# Fitting an antibody to a helical patch on a DUF86 protein

The binder covers a helical surface of a DUF86 domain-containing protein from Acidobacteriota, where charged side chains lie among hydrophobic ones. It is an antibody Fv, a paired heavy-chain and light-chain variable domain.

Target sequence: MAREELYLQDIIEAANTIEHFLKDVSKEEFLASELLRSAVLHKLTIIGEAAARISNDLKSCYPNVE

Starting design: VH: EVQLVESGGGLVKPGGSLRLSCAASGYTSDTAFAHWVRQAPGKGLEWIGYIYPSSGATHYNEKFKTRFTISVDKAKNSAYLQMNSLRAEDTAVYYCTRESLDYSGLAYWGQGTLVTVSS VL: DIQMTQSPSSLSASVGDRVTITCRASEDIYRKLAWYQQKPGKVPKLLIYDASNLQTGVPSRFSGTGSGTDYTLTISSLQPEDVATYFCQQSYSDSFTFGQGTKLEIK

The two are predicted to dock like this:
């Protein structure tokens, strides 16, 4: 379905963006930066929401499959 | 609590244009689809189209595809419906709606804005 | 486009009656079916999503069932406040479509 492609694109883009944000960033730098932590959290939220939409679409189409 | 408020409705002459706005509050997910739905006086519900705010991807009811355009402004948490070449049969209450994150049903509705197209 | 046909177009029933409204899709919609209630002068309200799931805050006397092309909304014991027009809507295709509506009145 075309909507599933939109969700998958979000997951891929968010994951790539997180990798970019964290390139060459130490644990200490990450923990010290509220801006960076907030940015990564936002991208993780997009991934979680898009993944949930895919899962719920599948469950609603096939209610007899776990 | 999610709230949707439409604005921009009014009286317009046939052939005219009008831009409707839908401001959302209490709901900030770009992964929940925004829709426009209309209802002519005394008639049923008619789906116009949707937009996926994250990418700006749209899909339209073929009836409106050449005359109506949906857009979003993510910074303002707002969606818009641009209506061109309006006709008398476009007279209706226009609703913005948004899906829940968890399912495709239209969970959130604004109060609607009336568009009247007449000479 | 997937056409949605509701039956009946209107009905009258007494308080306490079991009311059934049906919705038929022109092709399989894989339970991607919602029901909405629109009371006179009000905006539509989501009742049922994905054919059988009750939206939060909706009274338990409402239920949905069905699969394939045939779906049913049931009100187990009609109440006076259930006077409304009811719409089904499919979300399986990218082009959503509504049924034409069923007007429910109290005798």
């Amino acid at each position: 379905m075309a909507r599933e492609e939109l969700y998958l694109q979000d997951i891929i883009e968010a994951a790539n963006t997180i990798e970019h944000f964290l390139k060459d960033v130490s644990k200490e730098e990450f923990l010290a930066s509220e801006l960076l932590r907030s940015a990564v959290l936002h991208k993780l939220t997009i991934i979680g929401e898009a993944a949930a939409r895919i899962s719920n679409d599948l469950k609603s189409c096939y209610p007899n499959v776990e | 609590e999610v709230q949707l408020v439409e604005s921009g409705g009014g009286l317009v002459k046939p052939g005219g244009s009008l831009r409707l706005s839908c401001a959302a509050s209490g709901y900030t997910s770009d992964t929940a689809f925004a829709h426009w739905v209309r209802q002519a006086p005394g008639k049923g519900l008619e789906w116009i189209g949707y937009i996926y705010p994250s990418s700006g991807a749209t899909h339209y009811n073929e009836k409106f595809k050449t005359r109506f355009t949906i857009s979003v402004d993510k910074a303002k948490n707002s969606a818009y419906l641009q209506m061109n070449s309006l006709r008398a049969e476009d007279t209706a209450v226009y609703y913005c709606t948004r899906e829940s994150l968890d399912y495709s049903g239209l969970a959130y509705w604004g109060q609607g804005t009336l568009v009247t197209v007449s000479s | 486009d997937i056409q949605m046909t509701q039956s009946p177009s209107s009905l009258s029933a007494s308080v306490g009656d079991r009311v059934t409204i049906t919705c038929r899709a022109s092709e399989d919609i894989y339970r991607k079916l919602a029901w909405y209630q629109q009371k006179p002068g009000k905006v539509p309200k989501l009742l049922i999503y994905d054919a059988s799931n009750l939206q939060t805050g909706v009274p338990s006397r409402f239920s949905g069932t069905g699969s394939g092309t045939d779906y049913t909304l049931t009100i187990s014991s009609l109440q006076p406040e259930d006077v409304a027009t009811y719409f089904c809507q499919q979300s399986y295709s990218d082009s959503f479509t509504f049924g034409q509506g069923t007007k429910l009145e109290i005798k």

Every structure here, and every gain, loss or tie in binding, is a computational estimate rather than a measurement. Residues are numbered sequentially along each chain, not by an antibody convention.

At the start, heavy-chain CDR-H1 and CDR-H2 cover target Arg3, Leu6, Tyr7 and Asp10, with CDR-H1 also reaching Glu49. CDR-H3 meets target Arg3, Glu49, Arg53 and Asn56, while the light-chain loops lie around target Asp57, Ser60 and Cys61. Each variant is built from, and compared with, the best so far: the working design.

## Heavy-chain Thr31Val; light-chain Lys32Phe and Phe96Trp

Problem: What happens to predicted binding if we go with these three mutations?

Solution: It is roughly unchanged, so the working design stands. Heavy-chain Val31 gives up threonine's hydrogen bond to target Glu49 but packs against both Glu49 and Ala50. Light-chain Phe32 trades lysine's bonds to target Asp57 and Ser60 for packing on Met1 and Ser60, still touching Cys61. Light-chain position 96 only grazes target Arg3 either way. Gains and losses may cancel.

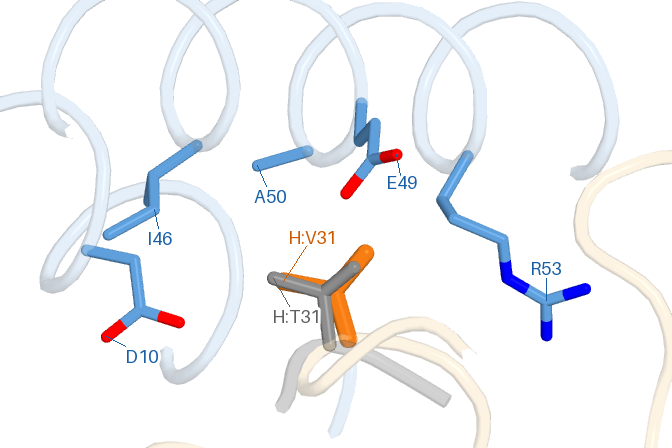
Heavy-chain Thr31Val near target Glu49 and Ala50, with the old side chain gray, the new one orange and target residues blue. Here and below, any dashes link polar atoms that lie close in one sampled model; the text follows the consensus of the predictions, so the two can differ.

## Heavy-chain Phe33Leu; light-chain Tyr92Phe

Problem: If we swap in this pair, does the modelled binder hold on any differently?

Solution: Yes, its predicted hold weakens, and no reliable pose emerges. In the working design, which we keep, heavy-chain Phe33 spans target Arg3, Leu6 and Tyr7, whereas light-chain Tyr92 merely brushes Met1. Losing the broad Phe33 ring is the likelier cause.

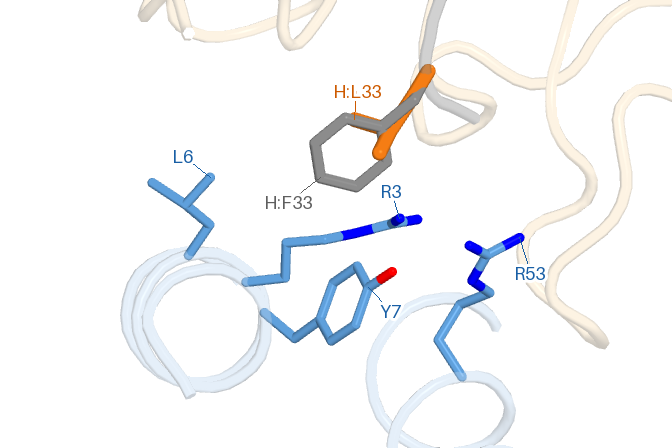
Heavy-chain Phe33Leu, laid onto the earlier pose, beside target Arg3, Leu6 and Tyr7.

## Heavy-chain Thr31Val; light-chain Tyr92Arg

Problem: Can you tell me whether these mutations improve predicted affinity?

Solution: Yes, it improves, and this becomes the working design. Heavy-chain Val31 packs against target Glu49 without the hydrogen bond, and light-chain position 92 shifts its faint contact from target Met1 to Cys61. Elsewhere, heavy-chain Ser104 gains a hydrogen bond to target Arg53, while heavy-chain Tyr50 stops packing against Arg3. The new bond may help, but neither mutation can be credited alone.

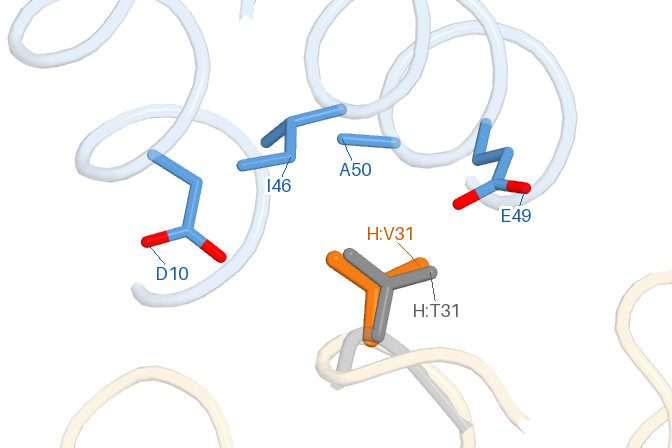
Heavy-chain Thr31Val with target Ile46, Glu49 and Ala50.

## Heavy-chain Tyr52Arg; light-chain Asp94Lys

Problem: Determine whether computed binding rises after these mutations.

Solution: No, it falls sharply, the pose becomes uncertain, and we discard both. Heavy-chain Tyr52, in CDR-H2, lies against target Leu6, Tyr7 and Asp10 and hydrogen-bonds to Asp10. Arginine could pair with that acid but probably cannot replace the ring's packing. Light-chain Lys94 also puts a positive charge where aspartate skims target Arg3.

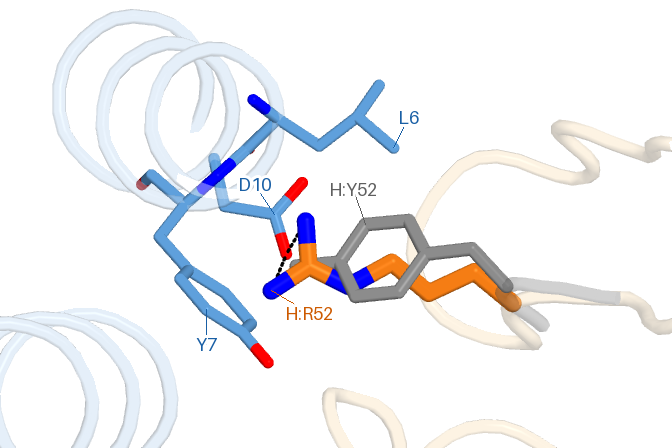
Heavy-chain Tyr52Arg facing target Leu6, Tyr7 and Asp10.

## Heavy-chain Ser29Asn and Ser54Pro; light-chain Arg31Thr

Problem: After these mutations, does predicted binding go down?

Solution: Yes, a long way, and the model cannot place the variant with confidence, so we drop it. Heavy-chain Ser29 and Ser54 hydrogen-bond to target Glu49 and Asp10, respectively, and light-chain Arg31 rests on target Pro63. Proline has no hydrogen-bond donor, asparagine has a different reach, and threonine is much shorter than arginine. Any could contribute.

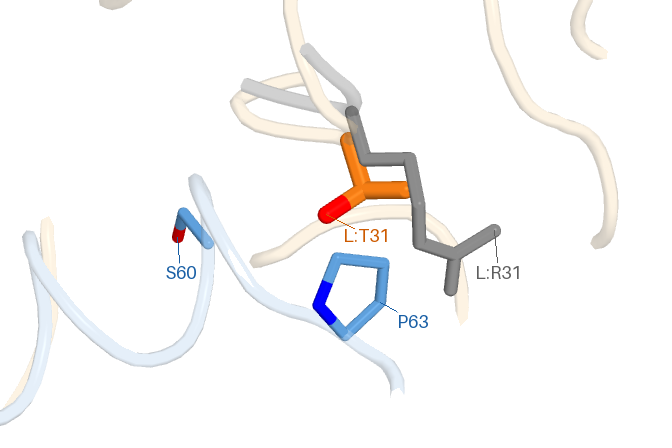
Light-chain Arg31Thr near target Ser60 and Pro63.

## Heavy-chain Val31Pro, Phe33Asp and Asp102Leu; light-chain Asp94Pro

Problem: What happens to modelled binding with these four?

Solution: It gets much weaker, with no dependable pose, and none is kept. Heavy-chain Asp33 puts a small charged group where a ring covers target Arg3, Leu6 and Tyr7. The prolines may distort their loops, including the one holding heavy-chain Val31 against target Glu49. Heavy-chain Asp102 bonds to target Asn56 through its backbone, so leucine's effect is harder to read.

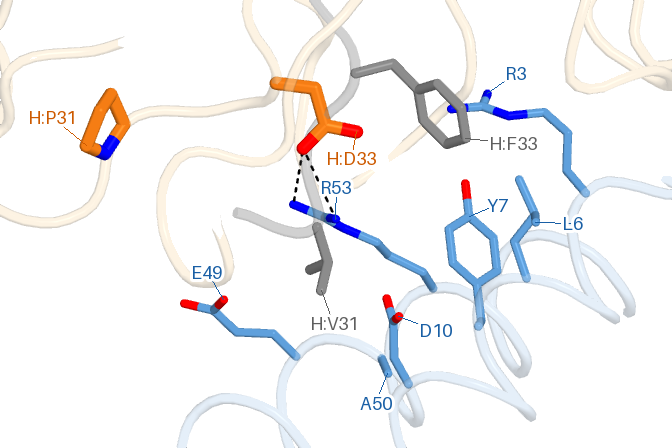
Heavy-chain Phe33Asp and Val31Pro with target Arg3, Leu6, Tyr7 and Glu49.

## Heavy-chain Ser104Thr; light-chain Phe96Trp

Problem: With these two swapped in, is the predicted grip any different?

Solution: Not really, and the working design stays. Threonine retains a hydroxyl, so heavy-chain position 104 still hydrogen-bonds to target Arg53. Light-chain Trp96, though larger, makes only the same marginal contact with target Arg3.

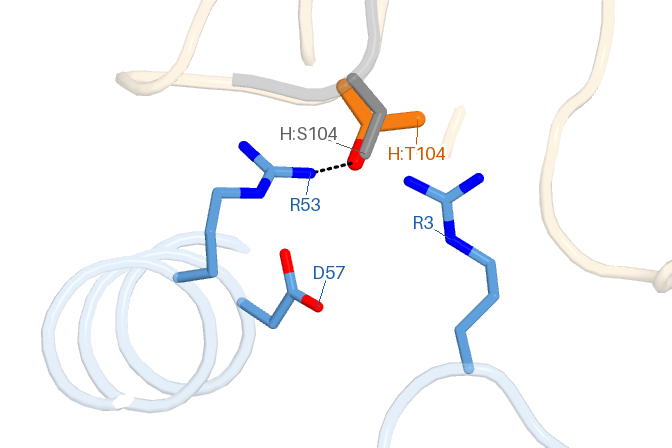
Heavy-chain Ser104Thr beside target Arg53 and Asp57.

## Heavy-chain Ala57Pro, Leu101Ile and Tyr103Glu; light-chain Phe96Trp

Problem: Would you say this combination improves computed affinity?

Solution: Yes, it improves, and all four enter the working design. In CDR-H3, heavy-chain Ile101 extends leucine's packing from target Glu49 to Arg53 as well. Heavy-chain Glu103 keeps the backbone hydrogen bond to Arg53 and may offer a favorable nearby charge. Heavy-chain Pro57 still sits against target Leu6, and light-chain Trp96 stays peripheral.

The predicted gain, which no single mutation can claim, comes despite losing the bond from heavy-chain Ser104 to target Arg53 and the salt bridge from light-chain Lys32 to target Asp57.

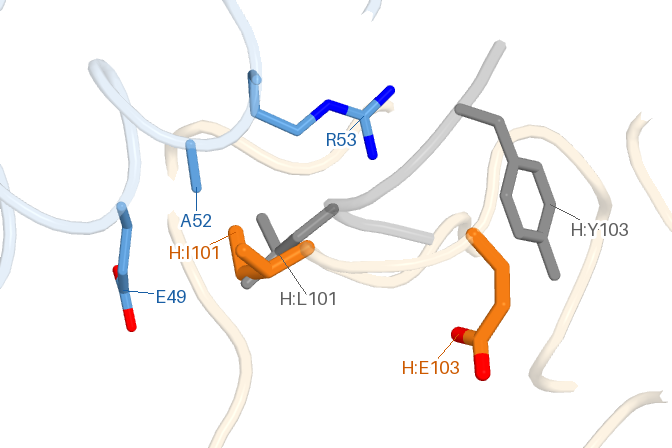
Heavy-chain Leu101Ile and Tyr103Glu around target Glu49, Ala52 and Arg53.

## Heavy-chain Val31Phe, Tyr52Phe, Pro57Lys and Glu103Val

Problem: Determine whether predicted binding rises with this set.

Solution: No, it falls steeply, leaving no trustworthy pose, and we set it aside. Heavy-chain Phe52 lacks the hydroxyl that tyrosine offers target Asp10, and Phe31 may crowd target Glu49 and Ala50. Heavy-chain Lys57 brings charge beside hydrophobic target Leu6, while Val103 removes an acid near target Arg53. We cannot separate these effects.

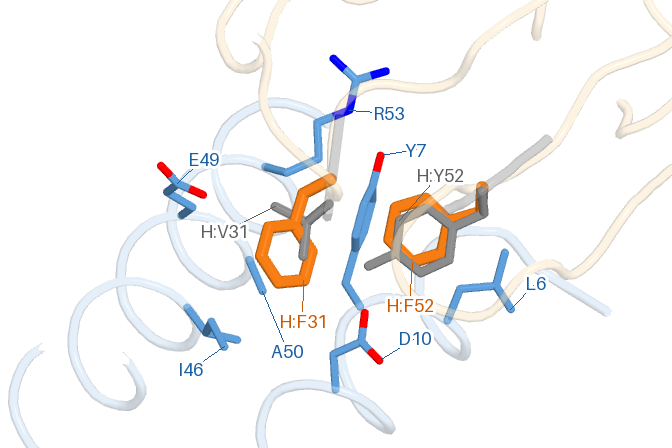
Heavy-chain Val31Phe and Tyr52Phe with target Tyr7, Asp10, Glu49 and Ala50.

## Heavy-chain Tyr27Arg; light-chain Lys32Val and Gln55Glu

Problem: Does modelled binding go down after these three mutations?

Solution: Yes, greatly; the pose is unresolved and the working design stands. There, heavy-chain Tyr27 packs against and hydrogen-bonds to target Glu49, light-chain Lys32 just brushes target Ser60, and light-chain Gln55 has no steady contact. The light-chain mutations shift charge in the negative direction, perhaps unwelcome near target Asp57, but the contacts do not settle the cause.

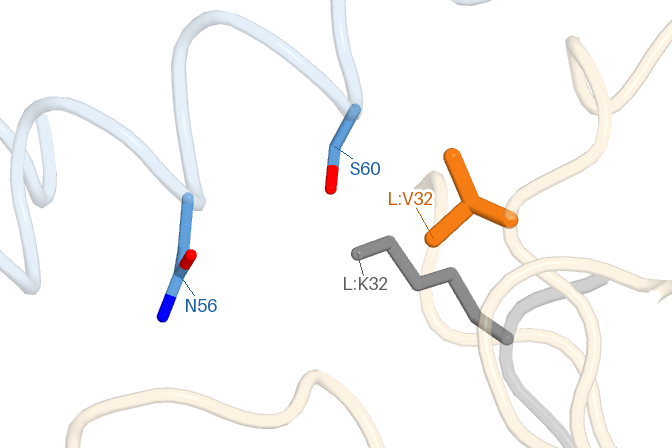
Light-chain Lys32Val near target Asn56 and Ser60.

## Heavy-chain Ser29Lys, Val31Tyr, Phe33Asp and Pro57Trp

Problem: What becomes of predicted binding if we take these four?

Solution: It weakens severely, with no convincing pose, so we leave them behind. Heavy-chain Asp33 again removes the ring from target Arg3, Leu6 and Tyr7. Heavy-chain Tyr31 and Trp57 add bulk where compact residues meet target Ala50 and Leu6, and Lys29 may be too long to reproduce serine's bond to target Glu49.

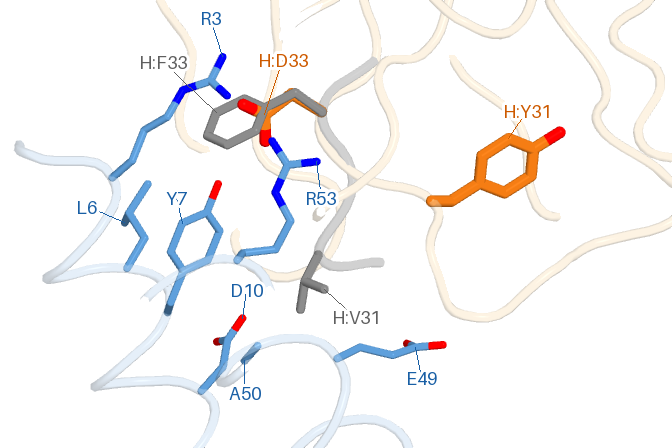
Heavy-chain Phe33Asp and Val31Tyr, laid onto the earlier pose, with target Arg3, Tyr7, Glu49 and Ala50.

## Heavy-chain Phe33Tyr, Tyr50Phe, Ser54Glu and Ser55Arg

Problem: If we swap these in, does the computed hold change?

Solution: Yes, it is far weaker and the pose is in doubt, so we keep none. Heavy-chain Glu54 replaces a hydrogen-bond partner of target Asp10 with a like charge, inviting repulsion. Heavy-chain Tyr33 adds a hydroxyl that may not fit among target Arg3, Leu6 and Tyr7. Heavy-chain Tyr50 and Ser55 only graze target Arg3 and Leu6, making their replacements less obvious suspects.

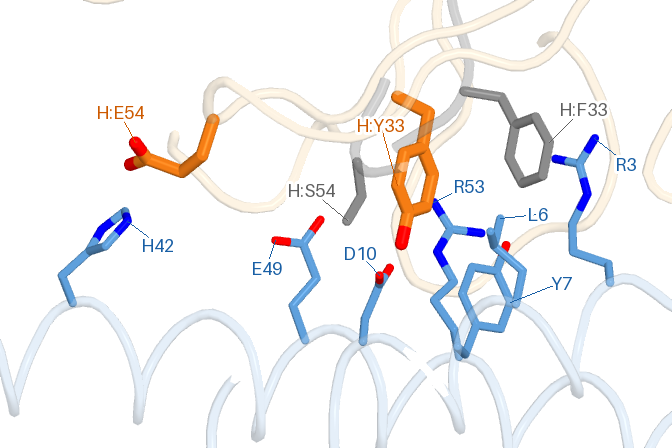
Heavy-chain Phe33Tyr and Ser54Glu with target Arg3, Leu6, Tyr7 and Asp10.

## Heavy-chain Tyr27His, Tyr52Phe, Ser55Thr and Pro57Ala

Problem: Can you tell me whether this variant has better predicted affinity?

Solution: No, it drops heavily, no firm pose is found, and the working design remains. Heavy-chain His27 alters a contact with target Glu49. Beside target Leu6, heavy-chain Thr55 is conservative and Ala57 restores the starting residue. Heavy-chain Tyr52Phe now appears in two large predicted losses, suggesting, without isolating it, that the hydroxyl's bond to target Asp10 matters.

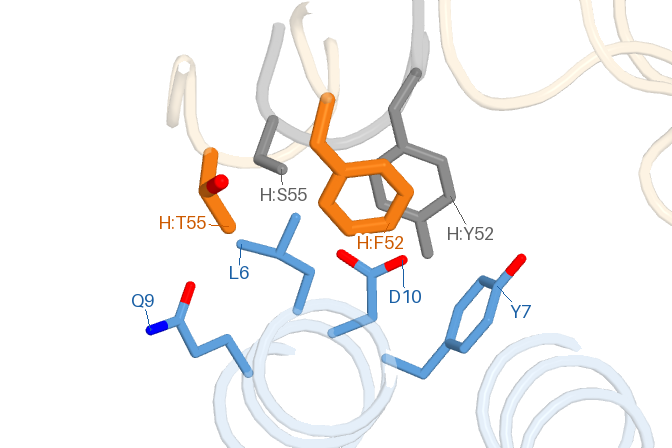
Heavy-chain Tyr52Phe and Ser55Thr beside target Leu6, Tyr7 and Asp10.

## Heavy-chain Tyr27Arg, Ser104Thr and Gly105Ala

Problem: Determine whether modelled binding rises after these mutations.

Solution: Yes, it rises, and this is the new working design. Heavy-chain Thr104 hydrogen-bonds to target Arg53 and Asp57, where serine has no steady contact. Heavy-chain Val31 also gains packing and a backbone hydrogen bond with Arg53. Heavy-chain Arg27 gives up tyrosine's contacts with target Glu49, so those appear dispensable.

Heavy-chain Ala105 makes no steady contact but might stiffen CDR-H3. Since Ser104Thr appeared earlier in a neutral variant, any benefit probably depends on its surroundings.

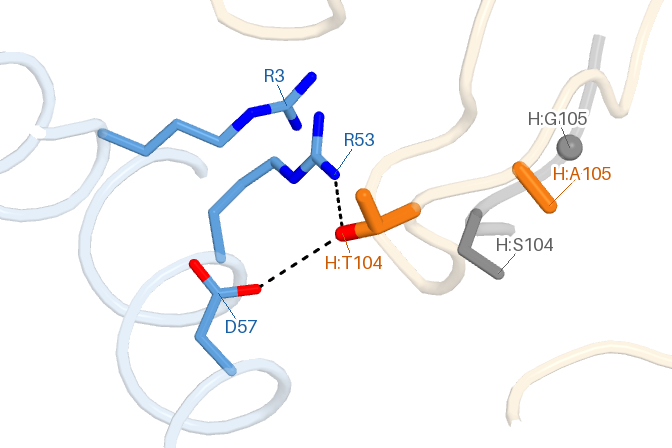
Heavy-chain Ser104Thr and Gly105Ala near target Arg53 and Asp57.

## Heavy-chain Tyr50Phe and Ser54Leu

Problem: After this pair, does predicted binding go down?

Solution: Yes, it goes down, and we keep neither. Heavy-chain Leu54 packs against target Asp10 and Ile46 but forfeits serine's hydrogen bond, probably a poor trade beside a carboxylate. Heavy-chain position 50 still scarcely reaches target Arg3. Packing also disappears between heavy-chain Val31 and target Ala50, and between heavy-chain Pro57 and target Leu6.

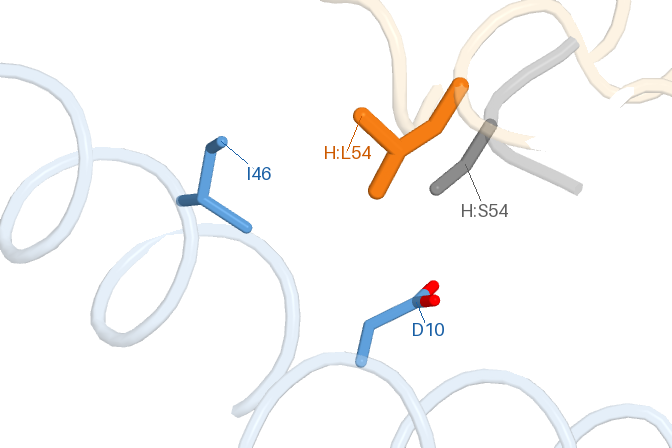
Heavy-chain Ser54Leu beside target Asp10 and Ile46.

## Heavy-chain Asp30Gly, Val31Ile and Ile101Leu; light-chain Trp96Phe

Problem: What happens to computed binding if we make these four mutations?

Solution: It gets far weaker, without a credible pose, and the working design stands. Heavy-chain Val31 fits against target Glu49, Ala50 and Arg53, and Ile101 against Glu49, Ala52 and Arg53. Both bond to Arg53 through their backbones, so small shape changes might disturb several contacts together. Heavy-chain Gly30 may loosen CDR-H1, although aspartate there makes no steady contact. Light-chain position 96 is marginal, and the cause remains uncertain.

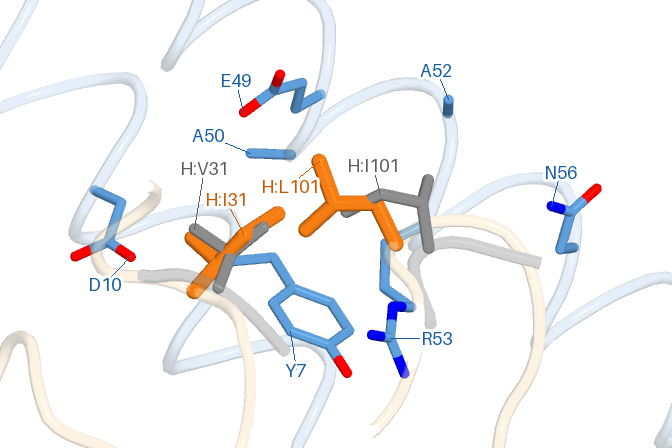
Heavy-chain Val31Ile and Ile101Leu around target Glu49, Ala50, Ala52 and Arg53.

## The resulting design

The best design overall carries heavy-chain Tyr27Arg, Thr31Val, Ala57Pro, Leu101Ile, Tyr103Glu, Ser104Thr and Gly105Ala, with light-chain Tyr92Arg and Phe96Trp. It is predicted to bind far better than the start, with a confidently modelled interface.

Final design: VH: EVQLVESGGGLVKPGGSLRLSCAASGRTSDVAFAHWVRQAPGKGLEWIGYIYPSSGPTHYNEKFKTRFTISVDKAKNSAYLQMNSLRAEDTAVYYCTRESIDETALAYWGQGTLVTVSS VL: DIQMTQSPSSLSASVGDRVTITCRASEDIYRKLAWYQQKPGKVPKLLIYDASNLQTGVPSRFSGTGSGTDYTLTISSLQPEDVATYFCQQSRSDSWTFGQGTKLEIK

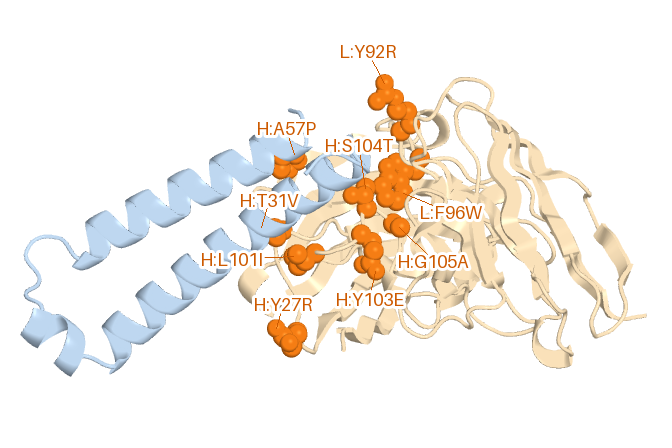
The whole final complex, target pale blue and binder pale orange, with side chains that differ from the start as orange spheres.

## What this target wants

The predictions favor a heavy-chain interface centered on target Arg53. Heavy-chain Glu99 supplies an acid that bridges it and target Arg3, while the backbones of heavy-chain residues 31, 100, 101 and 103 hydrogen-bond to Arg53. Branched hydrophobic side chains, heavy-chain Val31 and Ile101, pack around it and target Glu49, and the Thr104 hydroxyl links it to target Asp57. Light-chain Lys32 adds a hydrogen bond to target Ser60.

Over target Arg3, Leu6, Tyr7 and Asp10, the predictions favor heavy-chain Phe33 and Tyr52, with a compact residue at position 57. Small hydroxyl side chains, heavy-chain Ser29 and Ser54, suit target Glu49 and Asp10.

The predictions disfavor replacing either aromatic residue, enlarging heavy-chain Val31 or Pro57, and putting an acid or a hydrophobic residue at heavy-chain position 54. Because every variant combines mutations, these preferences are inferences from the pattern as a whole.